Nanobody mutants against a HicA family toxin

The surface covered by the binder consisted of the target's extended N-terminal segment, a short strand running into a loop, and the neighbouring helices, with many hydrophobic side chains among them. The target was a bacterial addiction module toxin of the HicA family, and the binder was a 124-residue nanobody.

Target sequence: MSGVIPSLSPKEVTSALERLGFTCHRQKGSHKIYVKDDHQVTVPFHAKDLKKGTLHQIIKGTGVSVEEFLKNL

Starting nanobody: EVQLVESGGGLVQPGGSLRLSCAASGFTFDDYFMSWVRQAPGKGLEWVAVILHNGRPADYVDSVKGRFTISRDNAKKSLYLQMNSLRAEDTAVYYCARLVLVDYETLEFGFDVRGQGTLVTVSS

Predicted structure:
């Protein structure tokens, strides 16, 4: 059987970013921009659940492993 | 030794309800996403529902939305499936499954451990 990809909301993602030490730097329209050190991550905050490609890019932008990001949810 | 033990299956009439339980042991339950998967007679495995480690339900197969509720109790190391408004097509063996990340690029999860299953039969 094919695997499953869990749906995550923007609020769950921004809460995880905050637990990882990111802070909301600014908001540009429906997007929130989170920063920590030399890392910047943009989160679309207008949808109930993030599209899977968007979630992948957000996690990549944090500089931490997928496992570490998921632990902070 | 990692173990998942399902219970709560049985024979039920259409429109009825059942609550499935899964007792986990041998691993840090709180670290894992969990799922219920099912296998109808003569069919392959189907994802039914997924729950995050923090107890938030993350996905349901369309055919059970609004009828089934996945939940967990991390203190009791237990996973649950409340099944309401049961239909004949819900007849299956239901398995508790521990999820692991299998594709880092797509964030795809598979399961590495499942229990023996519990049979749910929905029939008049």

All structures and binding effects described here were computed, and none was measured. Residues were numbered sequentially along each chain, without an antibody numbering scheme. Each mutant was made from the baseline, meaning the best nanobody up to that point.

In the starting model, framework residues Leu45 and Trp47 and the end of CDR3 received the target's N-terminus. Phe33, Ala58 and Phe109 of the binder surrounded target Pro6, CDR2 reached target Glu12 and Leu73, and the middle of CDR3 lay against the helices.

The predicted effect of p.Glu108Asp was reduced target engagement relative to the baseline. In CDR3, Glu108 had hydrogen bonded to the backbone of target Gly3 and rested against Gly3 and Ile5. Aspartate keeps the charge but is one methylene shorter, so it may have fallen short of that backbone. The mutant gave no reliable pose in which to check this, and it was dropped.

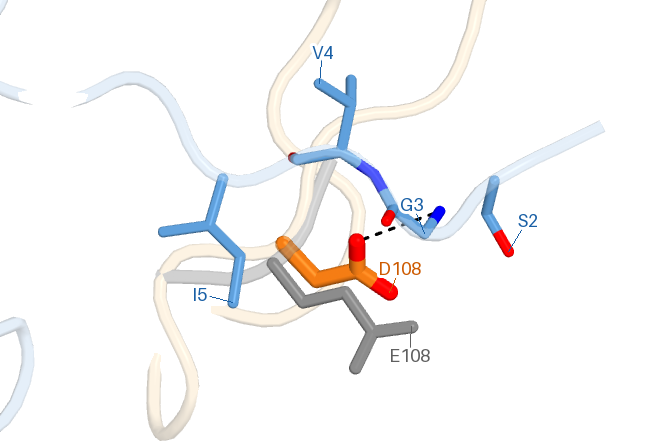
Close-up of p.Glu108Asp near target Gly3, Val4 and Ile5, with the old side chain gray, the new one orange and target residues blue. The close-ups each come from a single predicted structure, whose polar contacts are dashed; the discussion ignores those that don't recur across predictions.

For p.His53Pro, predicted binding was on par with the baseline. His53 in CDR2 had touched target Leu73 and hydrogen bonded to its backbone, whereas proline made no lasting contact. Binder Phe33 gained contact with target Leu73, and binder Leu52 with target Glu12, which perhaps offset the loss. The baseline stayed as it was.

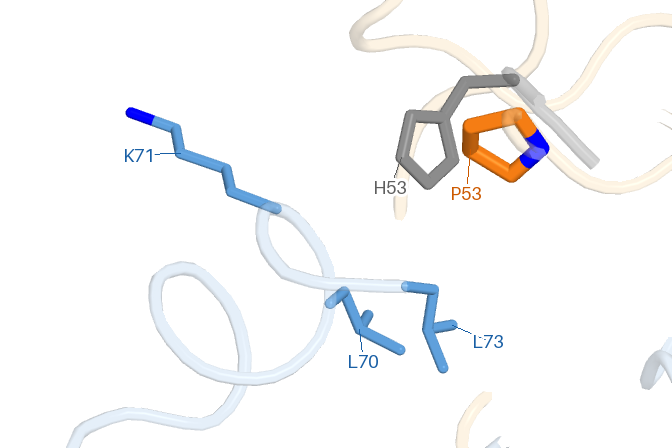
The p.His53Pro site with target Leu70, Lys71 and Leu73.

Following p.Phe33Val, the complex was predicted to be far less stable. The Phe33 ring in CDR1 had lain against target Pro6, and the mutant could not be placed with confidence. Aromatic faces pair well with proline rings, and a small, branched valine probably could not span the same space. Phe33 was retained.

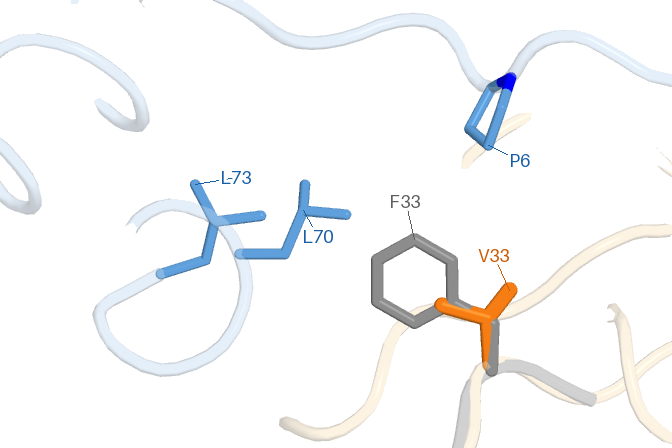
The p.Phe33Val mutant laid onto the earlier pose, with target Pro6, Leu70 and Leu73.

The p.Ala58Phe mutant seemed, in the model, to bind less strongly than the baseline and was set aside. Ala58 in CDR2 had met target Pro6 with only a methyl group. No dependable pose emerged with phenylalanine, so crowding by the much larger ring remained a plausible but unconfirmed reason.

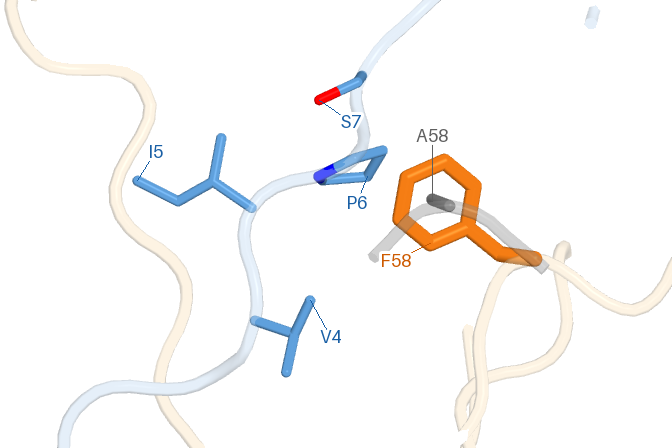
Close-up of p.Ala58Phe beside target Val4, Ile5, Pro6 and Ser7.

When introduced into CDR3, p.Leu107Ile greatly impaired predicted binding. Leu107 had nestled against target Leu55, Ile59 and Val66, a hydrophobic patch on the helices, while the mutant's placement was uncertain. Isoleucine has the same size but branches next to the backbone, suggesting that shape mattered here beyond hydrophobicity. Leucine stayed.

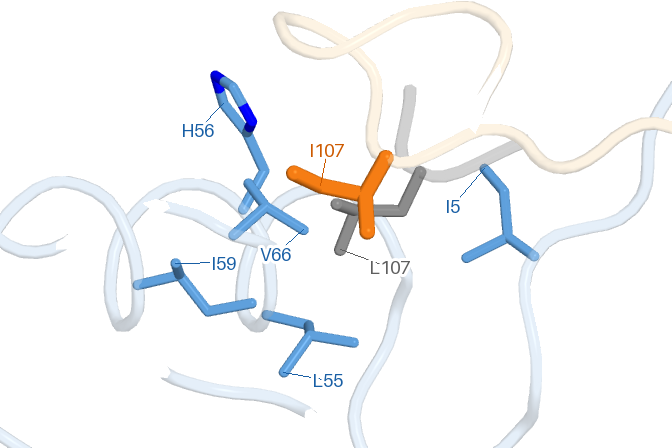
The p.Leu107Ile site among target Leu55, His56, Ile59 and Val66.

The computed effect of p.Phe109Val on target engagement was a large reduction. Phe109 in CDR3 had made a main-chain hydrogen bond with target Val4 and leaned on Pro6. The mutant yielded no trustworthy arrangement and was not kept. In this baseline, the ring's contact with target Pro6 may have been needed to seat the loop.

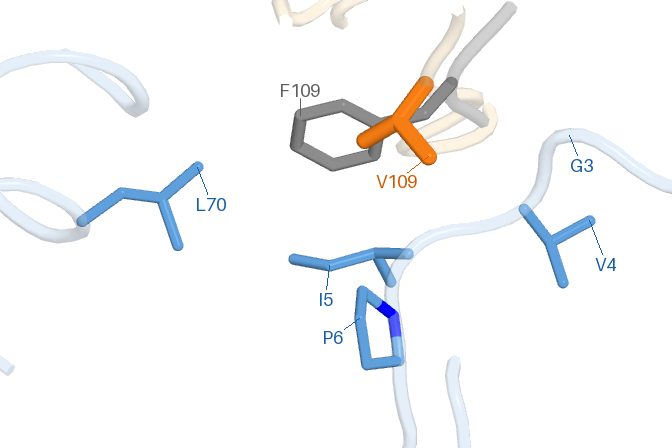
Close-up of p.Phe109Val with target Gly3, Val4, Pro6 and Leu70.

For p.Tyr104Ser, the prediction was a tighter binder than the baseline. Tyr104 in CDR3 had contacted target Val66 and hydrogen bonded through its own backbone to target His56. Serine kept the Val66 contact and lost the bond, so the contacts did not explain the gain. A smaller side chain may have let the loop settle more easily. This mutant became the baseline.

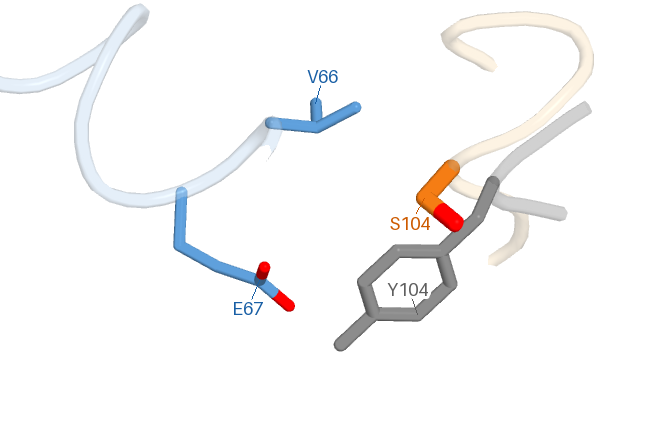
The p.Tyr104Ser site next to target Val66 and Glu67.

Following p.Leu52Asn/p.Ser104Thr/p.Leu107Phe, the modelled complex was far less stable. Binder Leu52 had touched target Leu8, Ser104 had touched target Val66, and Leu107 had covered target Leu55, Ile59 and Val66. No convincing pose remained. A polar amide facing leucine or a rigid ring on the helical patch could each have been costly, but the three mutations could not be separated. None was kept.

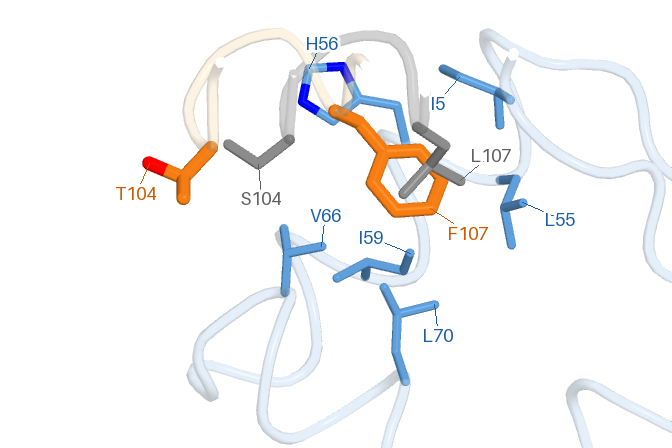
The p.Leu107Phe and p.Ser104Thr sites with target Leu55, His56, Ile59 and Val66.

The p.Leu99Gln/p.Leu107Phe/p.Phe109Leu mutant appeared in the prediction to bind far less strongly, and it was discarded. Within CDR3, Leu99 had only grazed target Val4, Leu107 had occupied the helical patch, and Phe109 had paired with the backbone of target Val4 while contacting Pro6 and Leu70. The new contacts could not be assigned reliably. Phe107 was shared with the previous mutant, making it a suspect, though it was not tested alone.

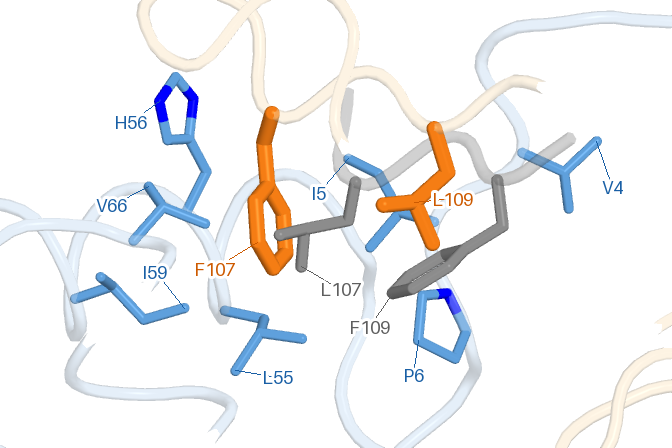
The p.Leu107Phe and p.Phe109Leu sites with target Val4, Pro6, Leu55 and Ile59.

Introduced together into CDR2, p.His53Pro/p.Asn54His/p.Arg56Thr improved predicted binding. Asn54 had made no persistent contact, but His54 lay against target Arg19, Asn72 and Leu73, hydrogen bonding to the Leu73 backbone through both its main chain and its side chain. Pro53 gave up the old histidine's hydrogen bond and touched target Lys71 and Leu73. Thr56 stayed against target Glu12, without arginine's salt bridge to it or its bond to the backbone of target Ser7.

Elsewhere, binder Asp31 gained a salt bridge with target Lys71, and Phe33 reached target Leu70. Binder Trp47 lost its contacts with target Ser2 and Gly3, as did Val50 with target Val4. A fuller grip on the target's C-terminal end apparently outweighed these losses. All three mutations entered the baseline.

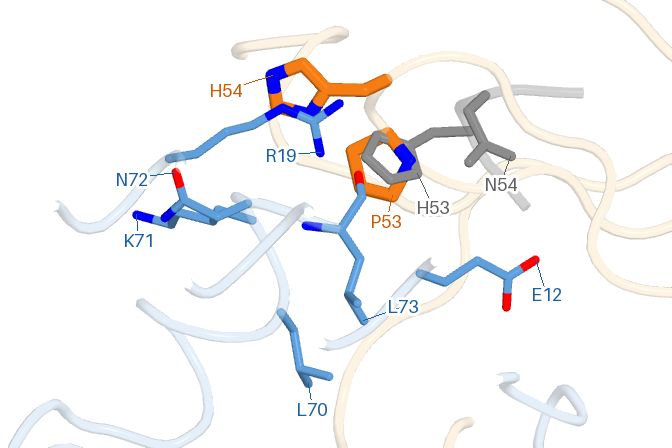
The p.Asn54His and p.His53Pro sites with target Arg19, Lys71, Asn72 and Leu73.

With p.Thr106Glu, predicted target engagement was comparable to the baseline. Thr106 in CDR3 had hydrogen bonded through its backbone to target Lys52. Glutamate replaced that bond with a salt bridge to the same lysine, and binder Val50 lost touch with target Pro6. Pairing charges costs them some hydration, which may have left little net benefit. Thr106 was retained.

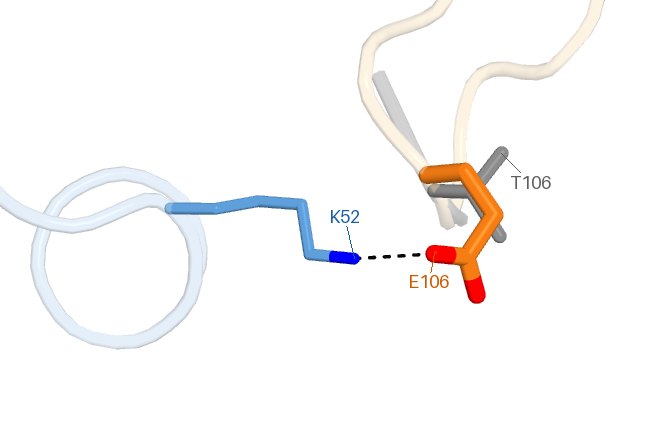
Close-up of p.Thr106Glu with target Lys52.

For p.Pro53Arg/p.Glu105Gly/p.Leu107Pro, the prediction was a far looser binder. Arg53 kept proline's contact with target Lys71 and bonded to the backbones of Lys71 and Leu73. Gly105 made a backbone hydrogen bond to target His56, which glutamate had only brushed. Leu107 had by now been touching target Ile5, Lys52, Leu55 and His56, whereas Pro107 met Leu55, His56 and Ile59.

Binder Thr106, Glu108 and Phe111 gained contacts with target His56, Ile5 and Gly3, respectively, but Asp31 lost its salt bridge to target Lys71 and Phe33 left target Leu70. Those losses, or the effect of glycine and proline on the CDR3 backbone, may have outweighed the new bonds. The mutant was dropped.

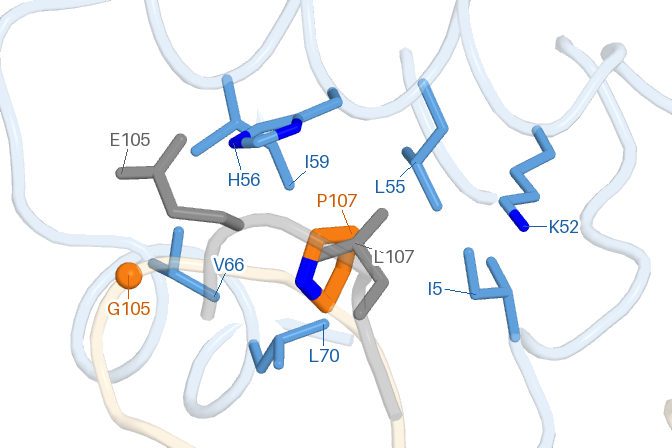
The p.Leu107Pro and p.Glu105Gly sites with target Ile5, Lys52, Leu55, His56 and Ile59.

Following p.Phe33Arg/p.Gly110Leu/p.Phe111Leu, the complex was computed to be far less stable, with no well-defined pose. Binder Phe33 had bridged target Pro6, Leu70 and Leu73. Gly110 had skimmed target Met1 and Ser2, and Phe111 had paired with the backbone of target Met1 while touching Met1 and Val4. A charge in the hydrophobic site of Phe33 was one likely cost, although either CDR3 mutation could have contributed. The baseline was unchanged.

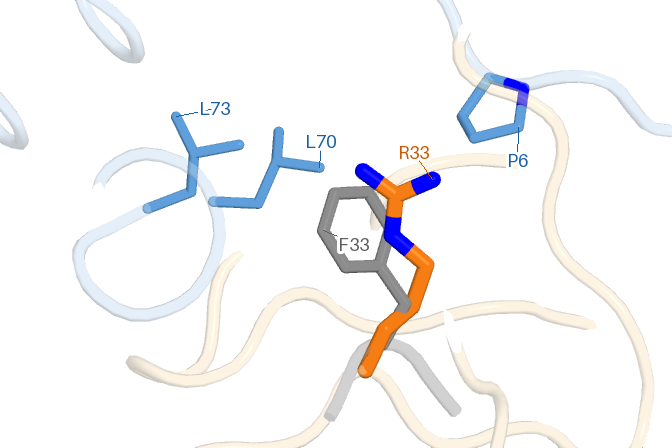
Close-up of p.Phe33Arg with target Pro6, Leu70 and Leu73.

The p.His54Asn reversion seemed, by prediction, to bind far less strongly than the baseline. His54 had contacted target Arg19, Asn72 and Leu73 and bonded to the Leu73 backbone, and without it the binder could not be positioned reliably. This single mutation showed that His54 mattered alongside Pro53 and Thr56. Asparagine can also hydrogen bond, so the ring's reach and packing surface probably made the difference. His54 stayed.

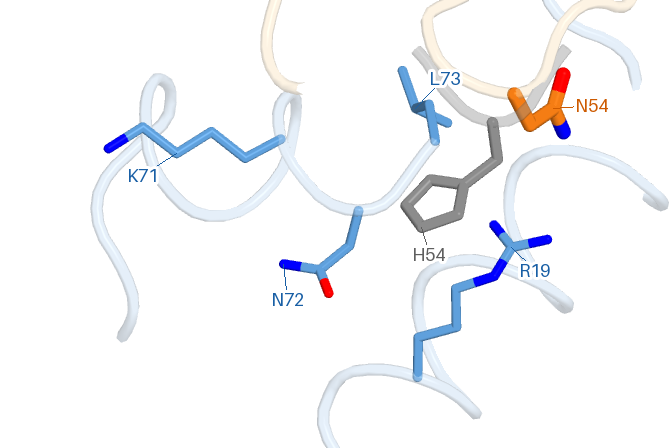
The p.His54Asn site with target Arg19, Lys71, Asn72 and Leu73.

When introduced into this baseline, p.Glu108Thr had no clear effect on predicted binding and was not adopted. Glu108 now only rested on target Gly3, without its original hydrogen bond, and threonine scarcely reached that residue. The glutamate's reduced role may explain why it could be replaced here, although aspartate had been unfavorable in the starting design.

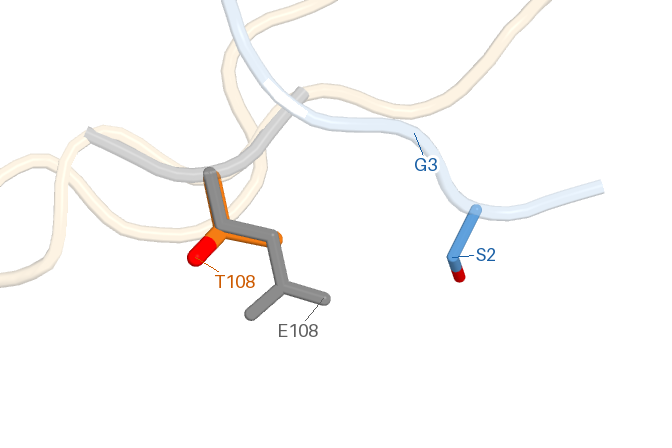
Close-up of p.Glu108Thr beside target Ser2 and Gly3.

The combined effect of p.Phe33Trp/p.Ser104Pro/p.Phe109Val left modelled engagement comparable to the baseline. Trp33 kept the contacts with target Pro6, Leu70 and Leu73 and added a hydrogen bond to the Leu70 backbone, as its indole NH allows. Pro104 touched target Val66 as serine had. Phe109 had been pairing with the backbone of target Gly3 and contacting Pro6 and Leu70, but Val109 only grazed Gly3 and Val4.

Binder His54 lost its side-chain bond to target Leu73, Leu101 its contact with target Leu70, and Thr106 its bond to target Lys52. Gains and losses may have cancelled, and the mutant was not carried forward.

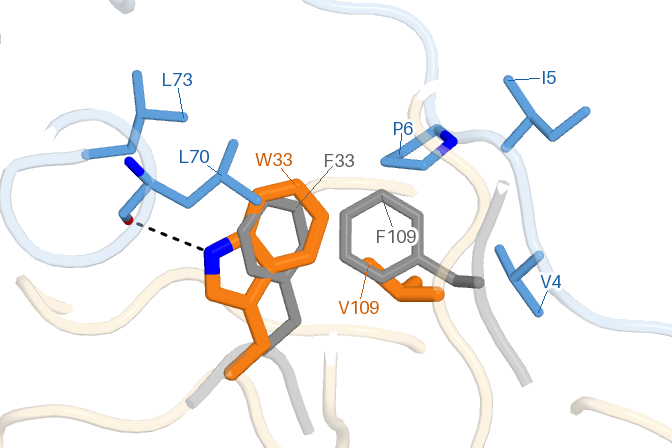
The p.Phe33Trp and p.Phe109Val sites with target Val4, Pro6, Leu70 and Leu73.

For p.Phe33Trp/p.Pro53His/p.Phe109Val, binding was expected to be far looser than the baseline, and no credible pose was found. Both phenylalanines had contacted target Pro6 and Leu70, and Pro53 had rested on target Lys71 and Leu73. This mutant differed from the previous one only in having His53 and Ser104 in place of prolines. Trp33 and His53 might have crowded each other near target Leu73, but that remained conjecture. None of the mutations was kept.

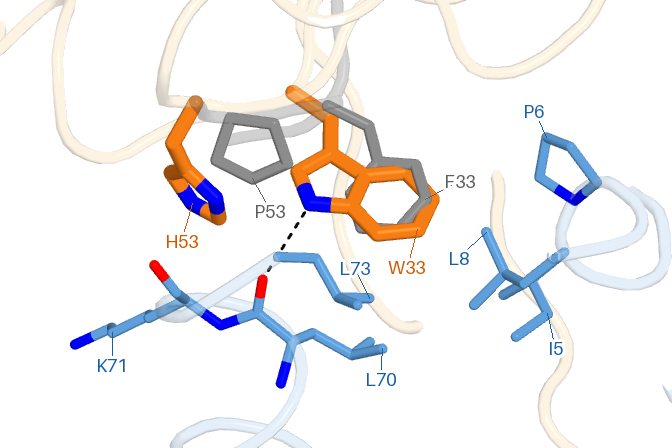
The p.Phe33Trp and p.Pro53His sites with target Pro6, Leu70, Lys71 and Leu73.

Following p.Phe109Val alone, the complex was this time predicted to be more stable, and the mutant became the baseline. Val109 kept the main-chain bond with target Gly3 and lay against Gly3 and Val4, where the ring had touched Pro6 and Leu70. Binder Leu107 gained a main-chain bond with target Ile5, and Phe111 exchanged contact with target Val4 for Ser2. Valine favors extended backbones and may have helped CDR3 pair along the target strand.

The same mutation had been strongly unfavorable in the starting design. Since then, residue 109 had switched backbone partner from target Val4 to Gly3 and CDR2 had extended its contacts, either of which might have made the ring dispensable.

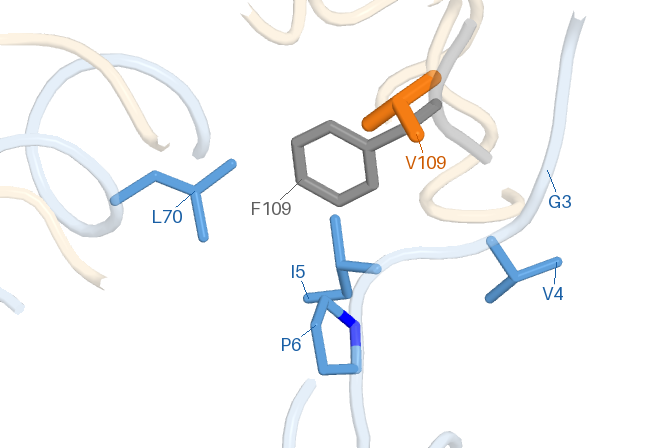
The p.Phe109Val site with target Gly3, Val4, Ile5, Pro6 and Leu70.

The p.Asp30Glu mutant seemed in the model to bind about as strongly as the baseline. Asp30 in CDR1 had no consistent target contact, and the longer glutamate just reached target Lys71. So marginal an approach probably offered little, despite the opposite charges. Asp30 was retained.

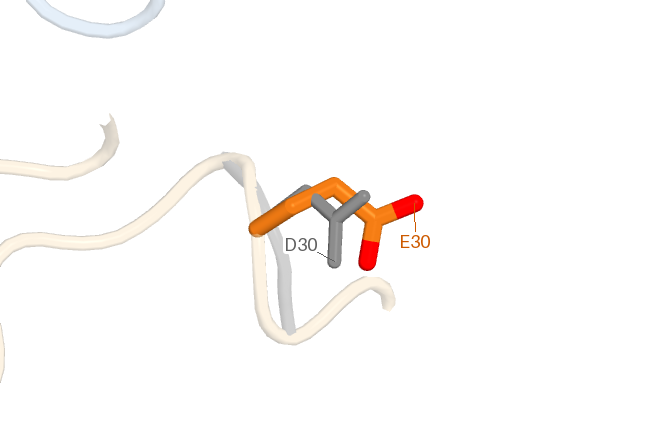
Close-up of p.Asp30Glu, with no target residue near enough to be drawn.

The best design overall carried p.His53Pro/p.Asn54His/p.Arg56Thr/p.Tyr104Ser/p.Phe109Val. It was predicted to bind far better than the starting nanobody, and its interface was modelled with confidence.

Final nanobody: EVQLVESGGGLVQPGGSLRLSCAASGFTFDDYFMSWVRQAPGKGLEWVAVILPHGTPADYVDSVKGRFTISRDNAKKSLYLQMNSLRAEDTAVYYCARLVLVDSETLEVGFDVRGQGTLVTVSS

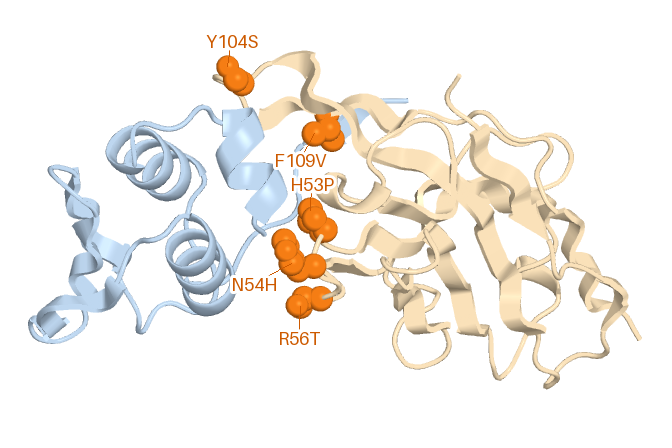
The whole final complex, with the target pale blue, the binder pale orange and side chains that differ from the start as orange spheres.

The predictions favored a binder that held both ends of the target chain. At the N-terminus, binder Leu107, Val109 and Phe111 paired their backbones with target Ile5, Gly3 and Met1, while hydrophobic framework residues Val37, Leu45 and Trp47 surrounded Met1. Leucine was preferred at 107, facing target Ile5 and Leu55. Valine was preferred at 109 only after CDR2 and position 104 had changed. At target Val66, a small serine at 104 fared better than tyrosine, with binder Leu101 also covering that helix.

Toward the C-terminus, the models favored an aromatic residue at binder position 33, spanning target Pro6, Leu70 and Leu73, and histidine at 54 to pack against and hydrogen bond with Leu73. A compact Pro53 and a salt bridge from Asp31 to target Lys71 accompanied that arrangement.

The predictions argued against valine at 33, a bulky ring at 58, isoleucine at 107, a return to asparagine at 54 and, in the starting design, aspartate at 108. Arginine at 33 and phenylalanine or proline at 107 appeared only in unfavorable combinations. Glutamates at 30 or 106, near target lysines, brought no predicted gain.